Designing a nanobody against HypA

The target is the hydrogenase maturation factor HypA from Eubacteriales: MHELSVTKSVLQLVIKHAEANKVSKVVGVKLEIGEMRDIVEDLMQKCFLFMARGTVAEGAAVKINVIPLTCICRDCNEVFPVDSHKGFDNLSCPKCGGINLVPYTGQEFFIKEIDVV

The starting nanobody, numbered sequentially along its chain, is: QVQLVESGGGLVQAGGSLRLSCAASGSIYKLALMGWYRQAPGKQRDFLAVISLGGSTDYADSVKGRFTISRDNAKNTAYLQMNSLKVEDTAVYYCAAIENTPDFKLYWGQGTQVTVSS

Co-folded model of the target and the binder:
């Protein structure tokens, strides 16, 4: 399960951060996750609730901002959304018609914030 | 209201095996997650294993390779097969679960004692 293993990794990092900073309680974790990661937010939140029991992060609210898959046109710098099932085949820039395109967003995975008391 | 009842605990010699069961009742929903914790005397309750409705699993490092979680979704029942038991595995073992609903409530069983003798 993708959500179980990812949640374990996030929790371990949150606990390590709390220990290094001598924090006694984590109340929130904010994540930015690219659309390509295919994370089910509800399931990840439940996994975190389950696995954080008895840790400094017990009961912490988990918020996930999903970052859409986009590319950028090298010719005109237009950023536009991409259907992940099609990839870059048969794509052209909607602004200029160019085909000089590169991935821009959608592969991120960051712990944006850890909220403590 | 979900009620969880553990069974299968008892006294076992080191190197032995036990199988714990956790039967859930009172829910009209399948459980999104079922899992096990344990609490040794003088210690906090520790995570051991979790299994999703889809059958994916994860384990605490301390029991990986020795313990196996499984579930029967038709019976809303989870199992913990414990092999190669050590004296340090002595604890009260608790079942825990979360319903497959928007609610994030964590349900607990009453616990079952496992005692591993040398």
């Amino acid at each position: 399960m993708h959500e179980l293993s990812v949640t374990k990794s996030v929790l371990q990092l949150v606990i390590k951060h709390a220990e290094a900073n001598k924090v006694s309680k984590v109340v929130g974790v904010k994540l930015e996750i690219g659309e390509m990661r295919d994370i089910v937010e509800d399931l990840m939140q439940k996994c975190f609730l389950f696995m954080a029991r008895g840790t400094v992060a017990e009961g912490a609210a988990v918020k996930i901002n999903v970052i859409p898959l986009t590319c950028i046109c090298r010719d005109c710098n237009e950023v536009f959304p991409v259907d992940s099932h099609k990839g870059f085949d048969n794509l052209s820039c909607p602004k200029c018609g160019g085909i000089n395109l590169v991935p821009y967003t959608g592969q991120e995975f960051f712990i944006k914030e850890i909220d403590v008391v | 209201q979900v009620q969880l009842v553990e069974s299968g605990g008892g006294l076992v010699q080191a190197g032995g095996s036990l199988r714990l069961s956790c039967a859930a009742s009172g829910s009209i929903y399948k459980l999104a997650l079922m899992g096990w914790y344990r609490q040794a005397p003088g210690k906090q309750r520790d995570f051991l294993a979790v299994i999703s409705l889809g059958g994916s699993t994860d384990y605490a490092d301390s029991v990986k390779g020795r313990f196996t979680i499984s579930r029967d979704n038709a019976k809303n029942t989870a199992y913990l097969q414990m092999n190669s038991l050590k004296v340090e595995d002595t604890a009260v073992y608790y079942c825990a679960a979360i319903e497959n609903t928007p609610d994030f409530k964590l349900y607990w069983g009453q616990g079952t004692q496992v005692t591993v003798s040398s």

All structures and effects on binding described here come from computation, not experiment.

Step 1 makes D58Y+D103E in the binder. Asp58 in CDR2 forms a salt bridge with target Lys8 and touches Met51, while Asp103 in CDR3 grazes target Lys46. Is the variant predicted to lose affinity?

Result: Yes, heavily, and it cannot be placed reliably on the target. Tyrosine cannot form the salt bridge, a plausible cause, though the two substitutions are not separated here.

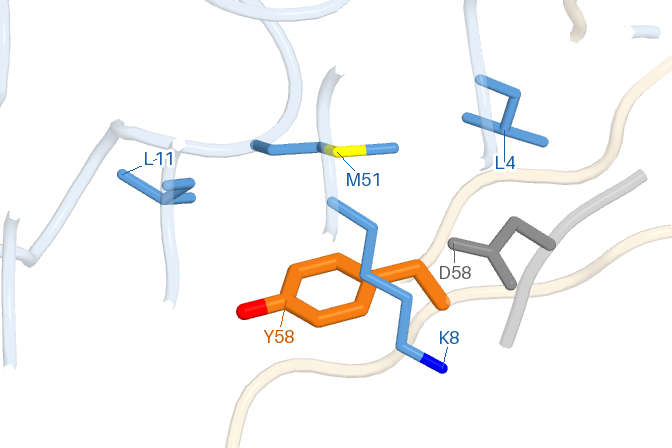
D58Y near target Leu4, Lys8 and Met51, with the old side chain gray, the new one orange and target residues blue. The close-ups each come from a single predicted structure, whose polar contacts are dashed; a bond that most other predictions lack is treated as absent in the text.

Step 2 makes S56R. Binder Ser56 in CDR2 rests against target Met1 and hydrogen-bonds to its backbone. Would the variant be expected to bind better or worse than the starting design?

Result: Far worse, with no dependable binding geometry. Arginine may be too long, or unfavorably charged, beside the target's amino terminus.

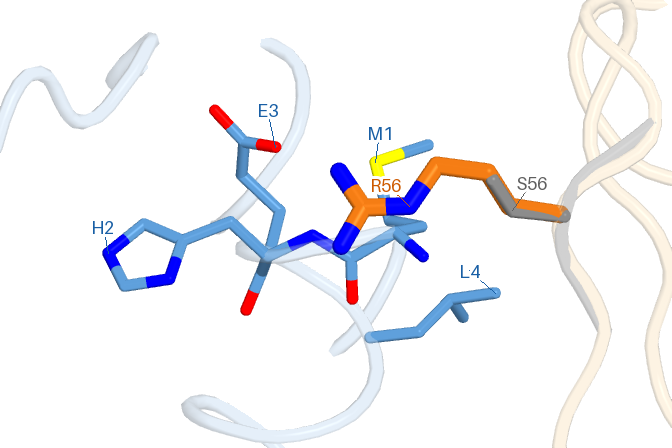
S56R laid onto the earlier design's pose, near target Met1, His2, Glu3 and Leu4.

Step 3 makes T57N. Binder Thr57 in CDR2 only brushes target Leu4. Where does the variant land in predicted affinity relative to the starting design?

Result: On par, so it is not kept. Asparagine brushes Leu4 just as lightly, suggesting that this side chain contributes little.

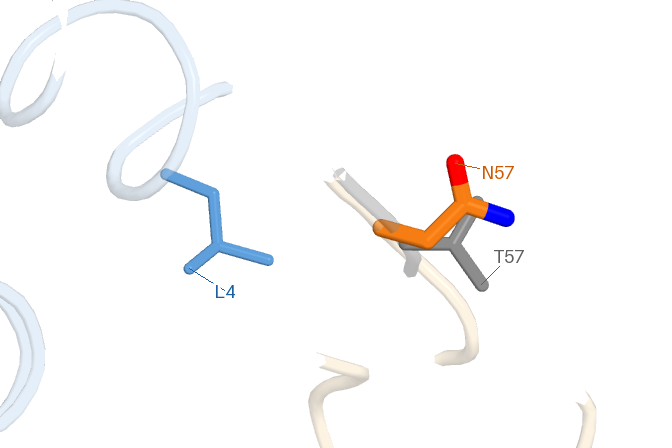
T57N near target Leu4.

Step 4 makes D58E, lengthening the binder side chain that meets target Lys8 and Met51. Does modelled affinity fall?

Result: No, it rises, and this becomes the best design so far. Glu58 keeps the salt bridge and contacts target Leu4 and Ser5, while binder Val50 takes up the contact with Met51. The extra methylene probably lets the acid sit more comfortably against this helix.

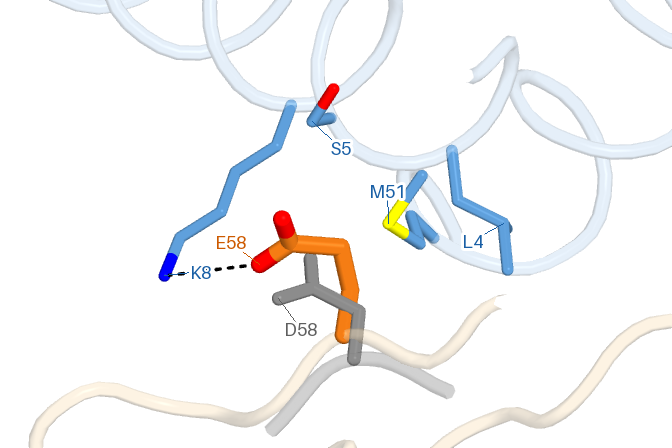
D58E with target Leu4, Ser5, Lys8 and Met51.

Step 5 makes L33F+E58L. Binder Leu33 in CDR1 nestles against target Lys46, Cys47 and Phe50, and Glu58 pairs with target Lys8. Is predicted binding better or worse than for the best design so far?

Result: Much worse. Phe33 reaches target Leu4 and Leu43 but leaves Phe50, and Leu58 touches Lys8 without a salt bridge. Either loss could outweigh the added hydrophobic contact.

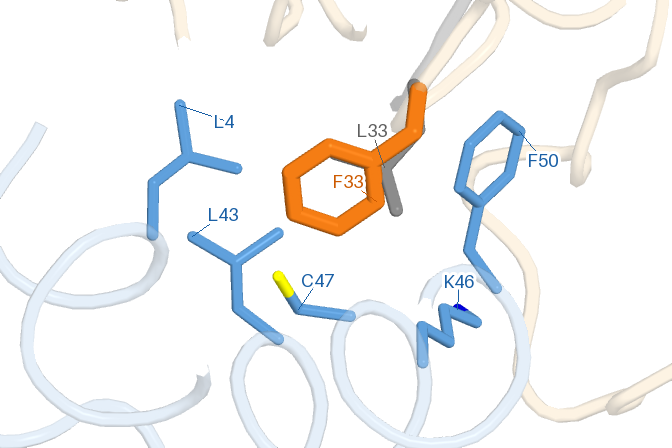
L33F among target Leu4, Leu43, Lys46, Cys47 and Phe50.

Step 6 makes S56D+T101S. Binder Ser56 now hydrogen-bonds to target His2, and Thr101 in CDR3 bonds through its backbone to target Lys46. Where does the prediction place the variant against the best design so far?

Result: Above it, and both substitutions are carried forward. Both hydrogen bonds survive, and Asp56 also leans against His2. An acid may suit the target's amino terminus, but the credit cannot be assigned to either substitution.

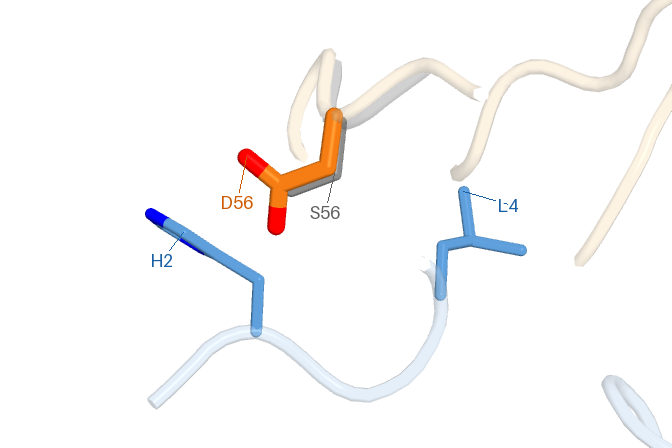
S56D near target His2 and Leu4.

Step 7 makes D56K+E99G. Binder Asp56 contacts target His2, and the backbone of Glu99 in CDR3 hydrogen-bonds to target Lys46. Is affinity expected to drop?

Result: Yes, sharply, and the modelled arrangement is uncertain. As with arginine, a long, positive side chain at 56 may be unwelcome, although glycine could also loosen CDR3.

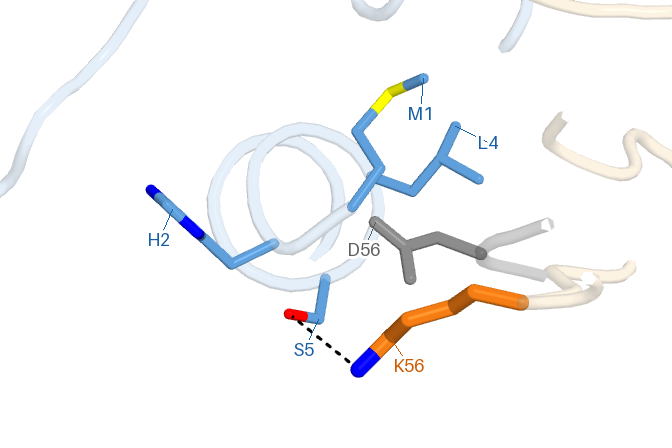
D56K near target Met1, His2, Leu4 and Ser5.

Step 8 makes L31M+D103E. Binder Leu31 in CDR1 has no consistent target contact, and Asp103 skims target Lys46. Would modelled binding be better or worse than for the best design so far?

Result: Neither; it is about the same, and the pair is not kept. Both new residues remain peripheral. This tolerance of Glu103 suggests that D58Y caused the drop in step 1.

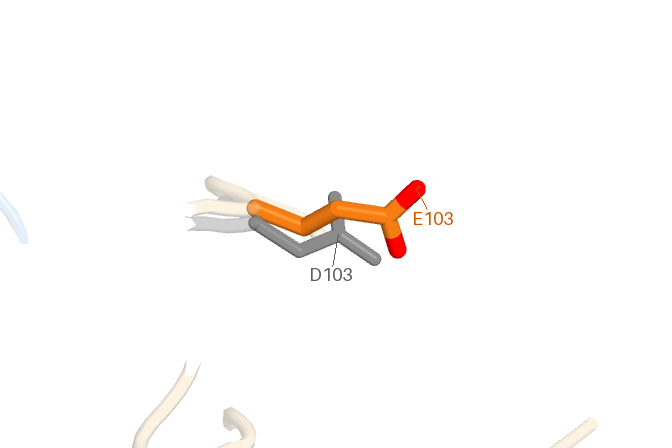
D103E, with no target residue close enough to be drawn.

Step 9 makes S52W+I98L. Binder Ser52 in CDR2 lightly touches target Leu4, while Ile98 in CDR3 lies against target Lys46, Leu49 and Phe50. How does computed affinity compare with that of the best design so far?

Result: It lands far below, without a trustworthy placement. Tryptophan may crowd the interface, or leucine's different branching may fit poorly around Phe50.

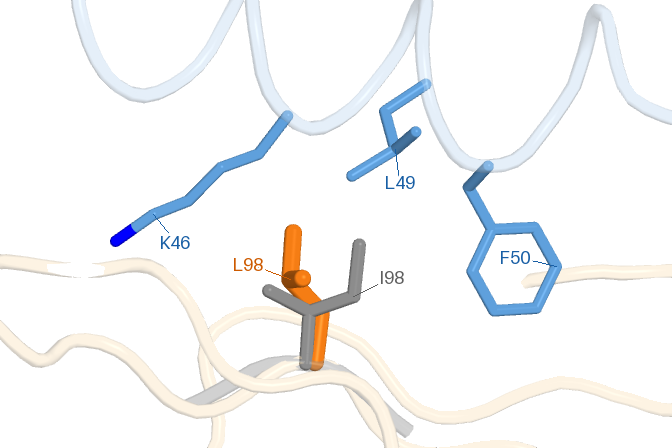
I98L laid onto the earlier design's pose, near target Lys46, Leu49 and Phe50.

Step 10 makes D103E+F104W. Binder Asp103 grazes target Lys46, and Phe104 in CDR3 covers target Asp42, Gln45, Lys46 and Leu49. Does the variant lose predicted affinity?

Result: Yes, it does. Trp104 hydrogen-bonds to Asp42 and reaches target Leu43, but the backbone bonds from binder Glu99 and Ser101 to Lys46 vanish, as does Ile98's contact with Leu49. Since Glu103 is tolerated in step 8, the larger ring probably displaces the loop.

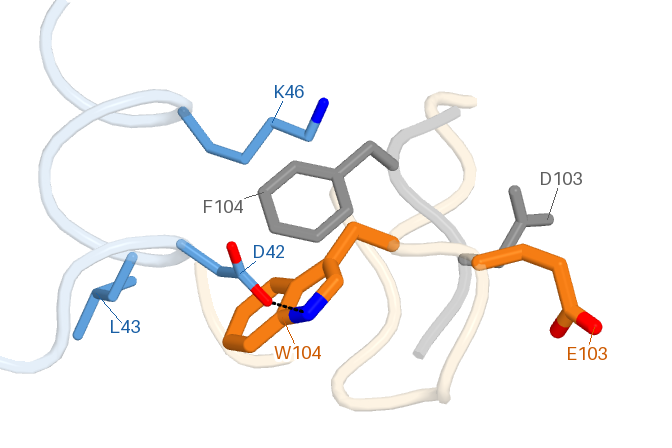
F104W+D103E with the old binder laid onto the new pose, near target Asp42, Leu43 and Lys46.

Step 11 makes S52H, replacing the binder serine that just reaches target Leu4. Should binding be better or worse in the model than for the best design so far?

Result: About the same, so it is not adopted here. His52 contacts target Met1 and Leu43, while binder Asp56 gives up His2 for Met1. The gains and losses may cancel.

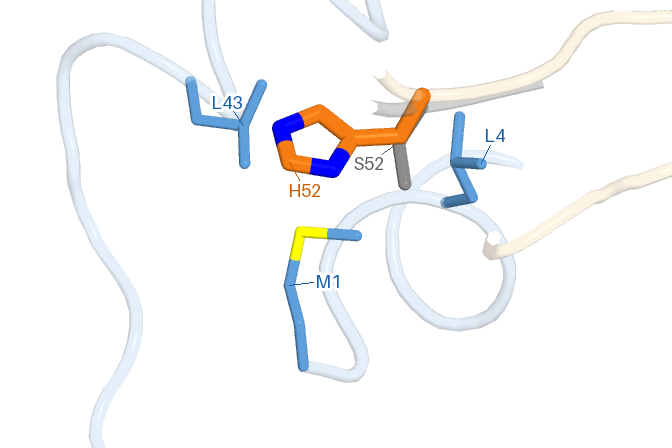
S52H near target Met1, Leu4 and Leu43.

Step 12 makes E58N+I98V. Binder Glu58 forms its salt bridge with target Lys8, and Ile98 spans target Lys46, Leu49 and Phe50. Where does predicted affinity land relative to the best design so far?

Result: Far below. Asn58 offers Lys8 a hydrogen bond but no charge, and binder Tyr59 and Asp61 lose their bonds to that lysine. The shorter Val98 misses Leu49. Both ends of the interface appear weakened, so neither substitution can be blamed alone.

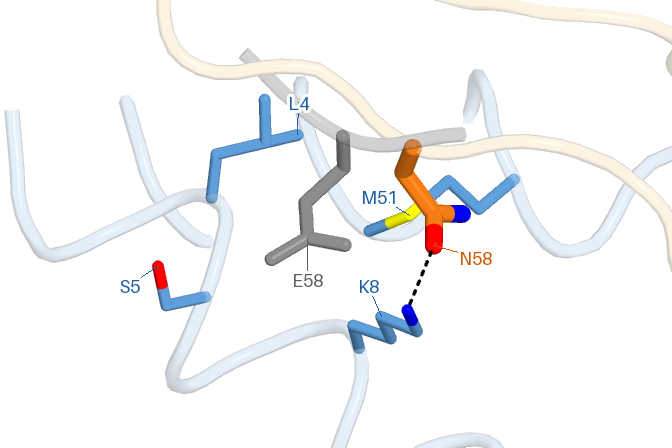
E58N with target Leu4, Ser5, Lys8 and Met51.

Step 13 makes S52H+F104D. Binder Ser52 sits at the edge of target Leu4, and Phe104 lies over target Asp42, Gln45, Lys46 and Leu49. Is there a predicted loss of affinity?

Result: No, there is a gain, and both substitutions are kept. His52 touches target Leu43, and Asp104 forms a salt bridge with Lys46, despite nearby Asp42 and the loss of binder Glu99's backbone bond. Because S52H alone changes little, the new charge pair is the likely source, possibly with help from the histidine.

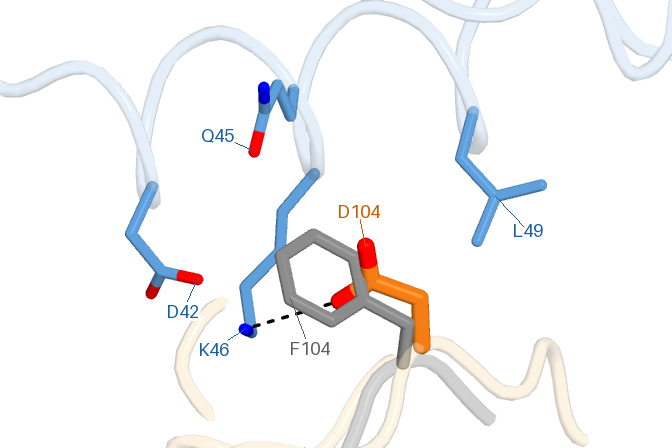
F104D with target Asp42, Gln45, Lys46 and Leu49.

Step 14 makes G35M. Binder Gly35, at the end of CDR1, makes glancing contact with target Phe50. Would the variant be expected to bind better or worse than the best design so far?

Result: Far worse, and no convincing complex emerges. Having no side chain, glycine probably leaves the space that the Phe50 ring needs.

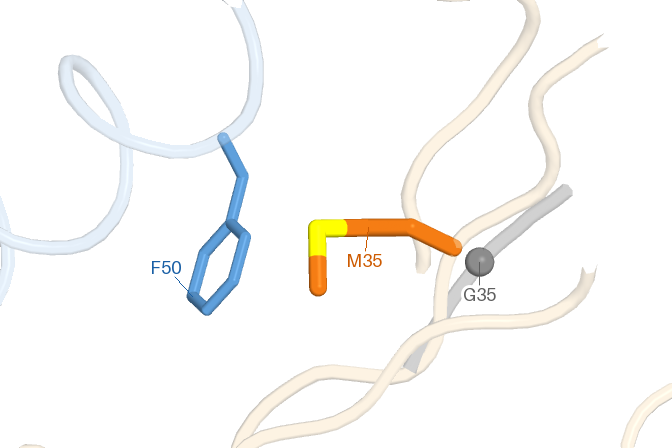
G35M near target Phe50.

Step 15 makes E58D+A96M. Binder Glu58 pairs with target Lys8, and Ala96 in CDR3 touches target Phe50. Where does the model put the variant relative to the best design so far?

Result: Far below it. Asp58 retains the salt bridge and Met96 still touches Phe50, but binder Leu106 loses Phe50 and binder Phe47 loses target Met51. Methionine may crowd the pocket, while the return to aspartate probably surrenders the gain from step 4.

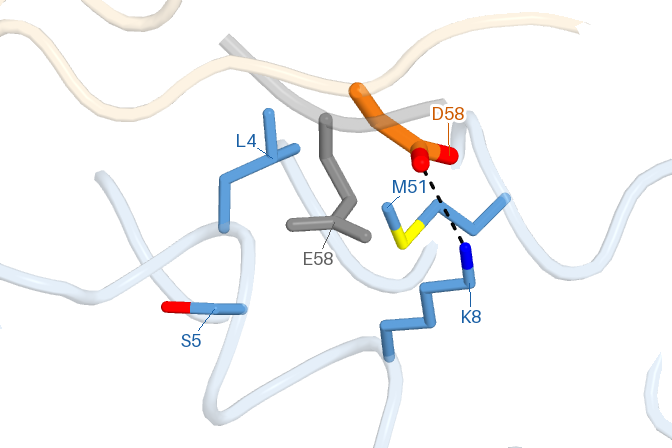
E58D with target Leu4, Ser5, Lys8 and Met51.

Step 16 makes L33N. Binder Leu33 fits against target Lys46, Cys47 and Phe50. Does computed affinity decline?

Result: Yes, steeply, and the binder's position becomes unreliable. Asparagine is close to leucine in size but polar, so this spot probably needs a hydrophobic side chain.

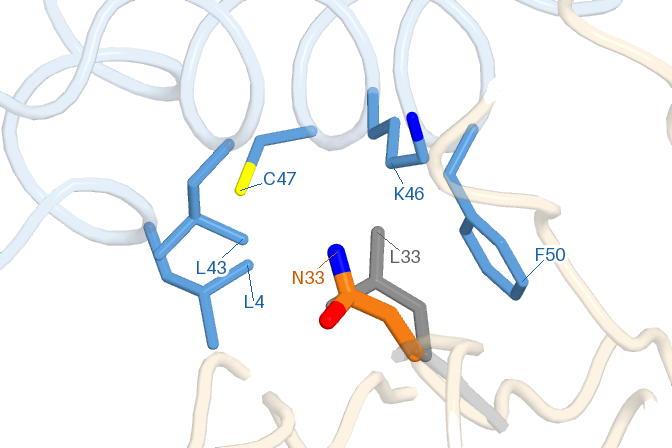
L33N laid onto the earlier design's pose, near target Leu43, Lys46, Cys47 and Phe50.

Step 17 makes E58K, reversing the binder charge that faces target Lys8. Is predicted binding better or worse than for the best design so far?

Result: Worse. Lys58 contacts target Leu4, Ser5 and Lys8, but like charges now meet where the salt bridge was, which likely explains the decline.

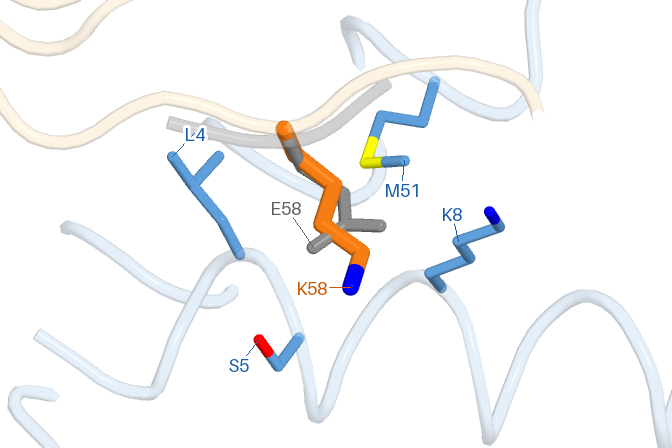
E58K with target Leu4, Ser5, Lys8 and Met51.

The best design overall comes from step 13 and carries S52H+S56D+D58E+T101S+F104D. It is predicted to bind far better than the starting nanobody, with a confidently modelled interface.

Its sequence is: QVQLVESGGGLVQAGGSLRLSCAASGSIYKLALMGWYRQAPGKQRDFLAVIHLGGDTEYADSVKGRFTISRDNAKNTAYLQMNSLKVEDTAVYYCAAIENSPDDKLYWGQGTQVTVSS

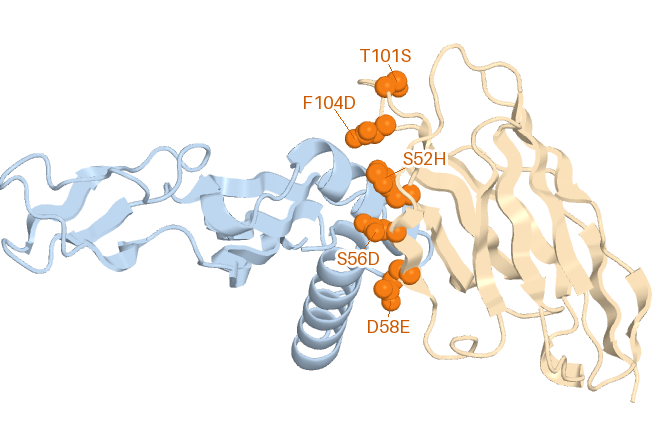
The final complex, with the target pale blue, the binder pale orange and side chains that differ from the start as orange spheres.

What does this target want from a binder? The predictions favor a snug hydrophobic pocket around target Phe50, lined by binder Leu33, Tyr37, Phe47, Val50, Ala96, Ile98 and Leu106. They favor keeping glycine at 35 and leucine at 33, and probably alanine at 96 and isoleucine at 98, although those two are only changed alongside other substitutions.

Around the pocket, they favor acids facing the target's lysines. Binder Glu58 meets Lys8, supported by Asp61 and the Tyr59 backbone, while Asp104 meets Lys46, supported by the Ser101 backbone. Position 56 appears to suit serine or aspartate, and positions 31, 52, 57 and 103 tolerate the modest changes tried.

The predictions argue against positive charge at binder position 56, removing the acid at 58, polarity at 33, and added bulk at 35 or, probably, 104. Extra contacts seem to offer little when they cost the fit around Phe50 or the bonds to either lysine.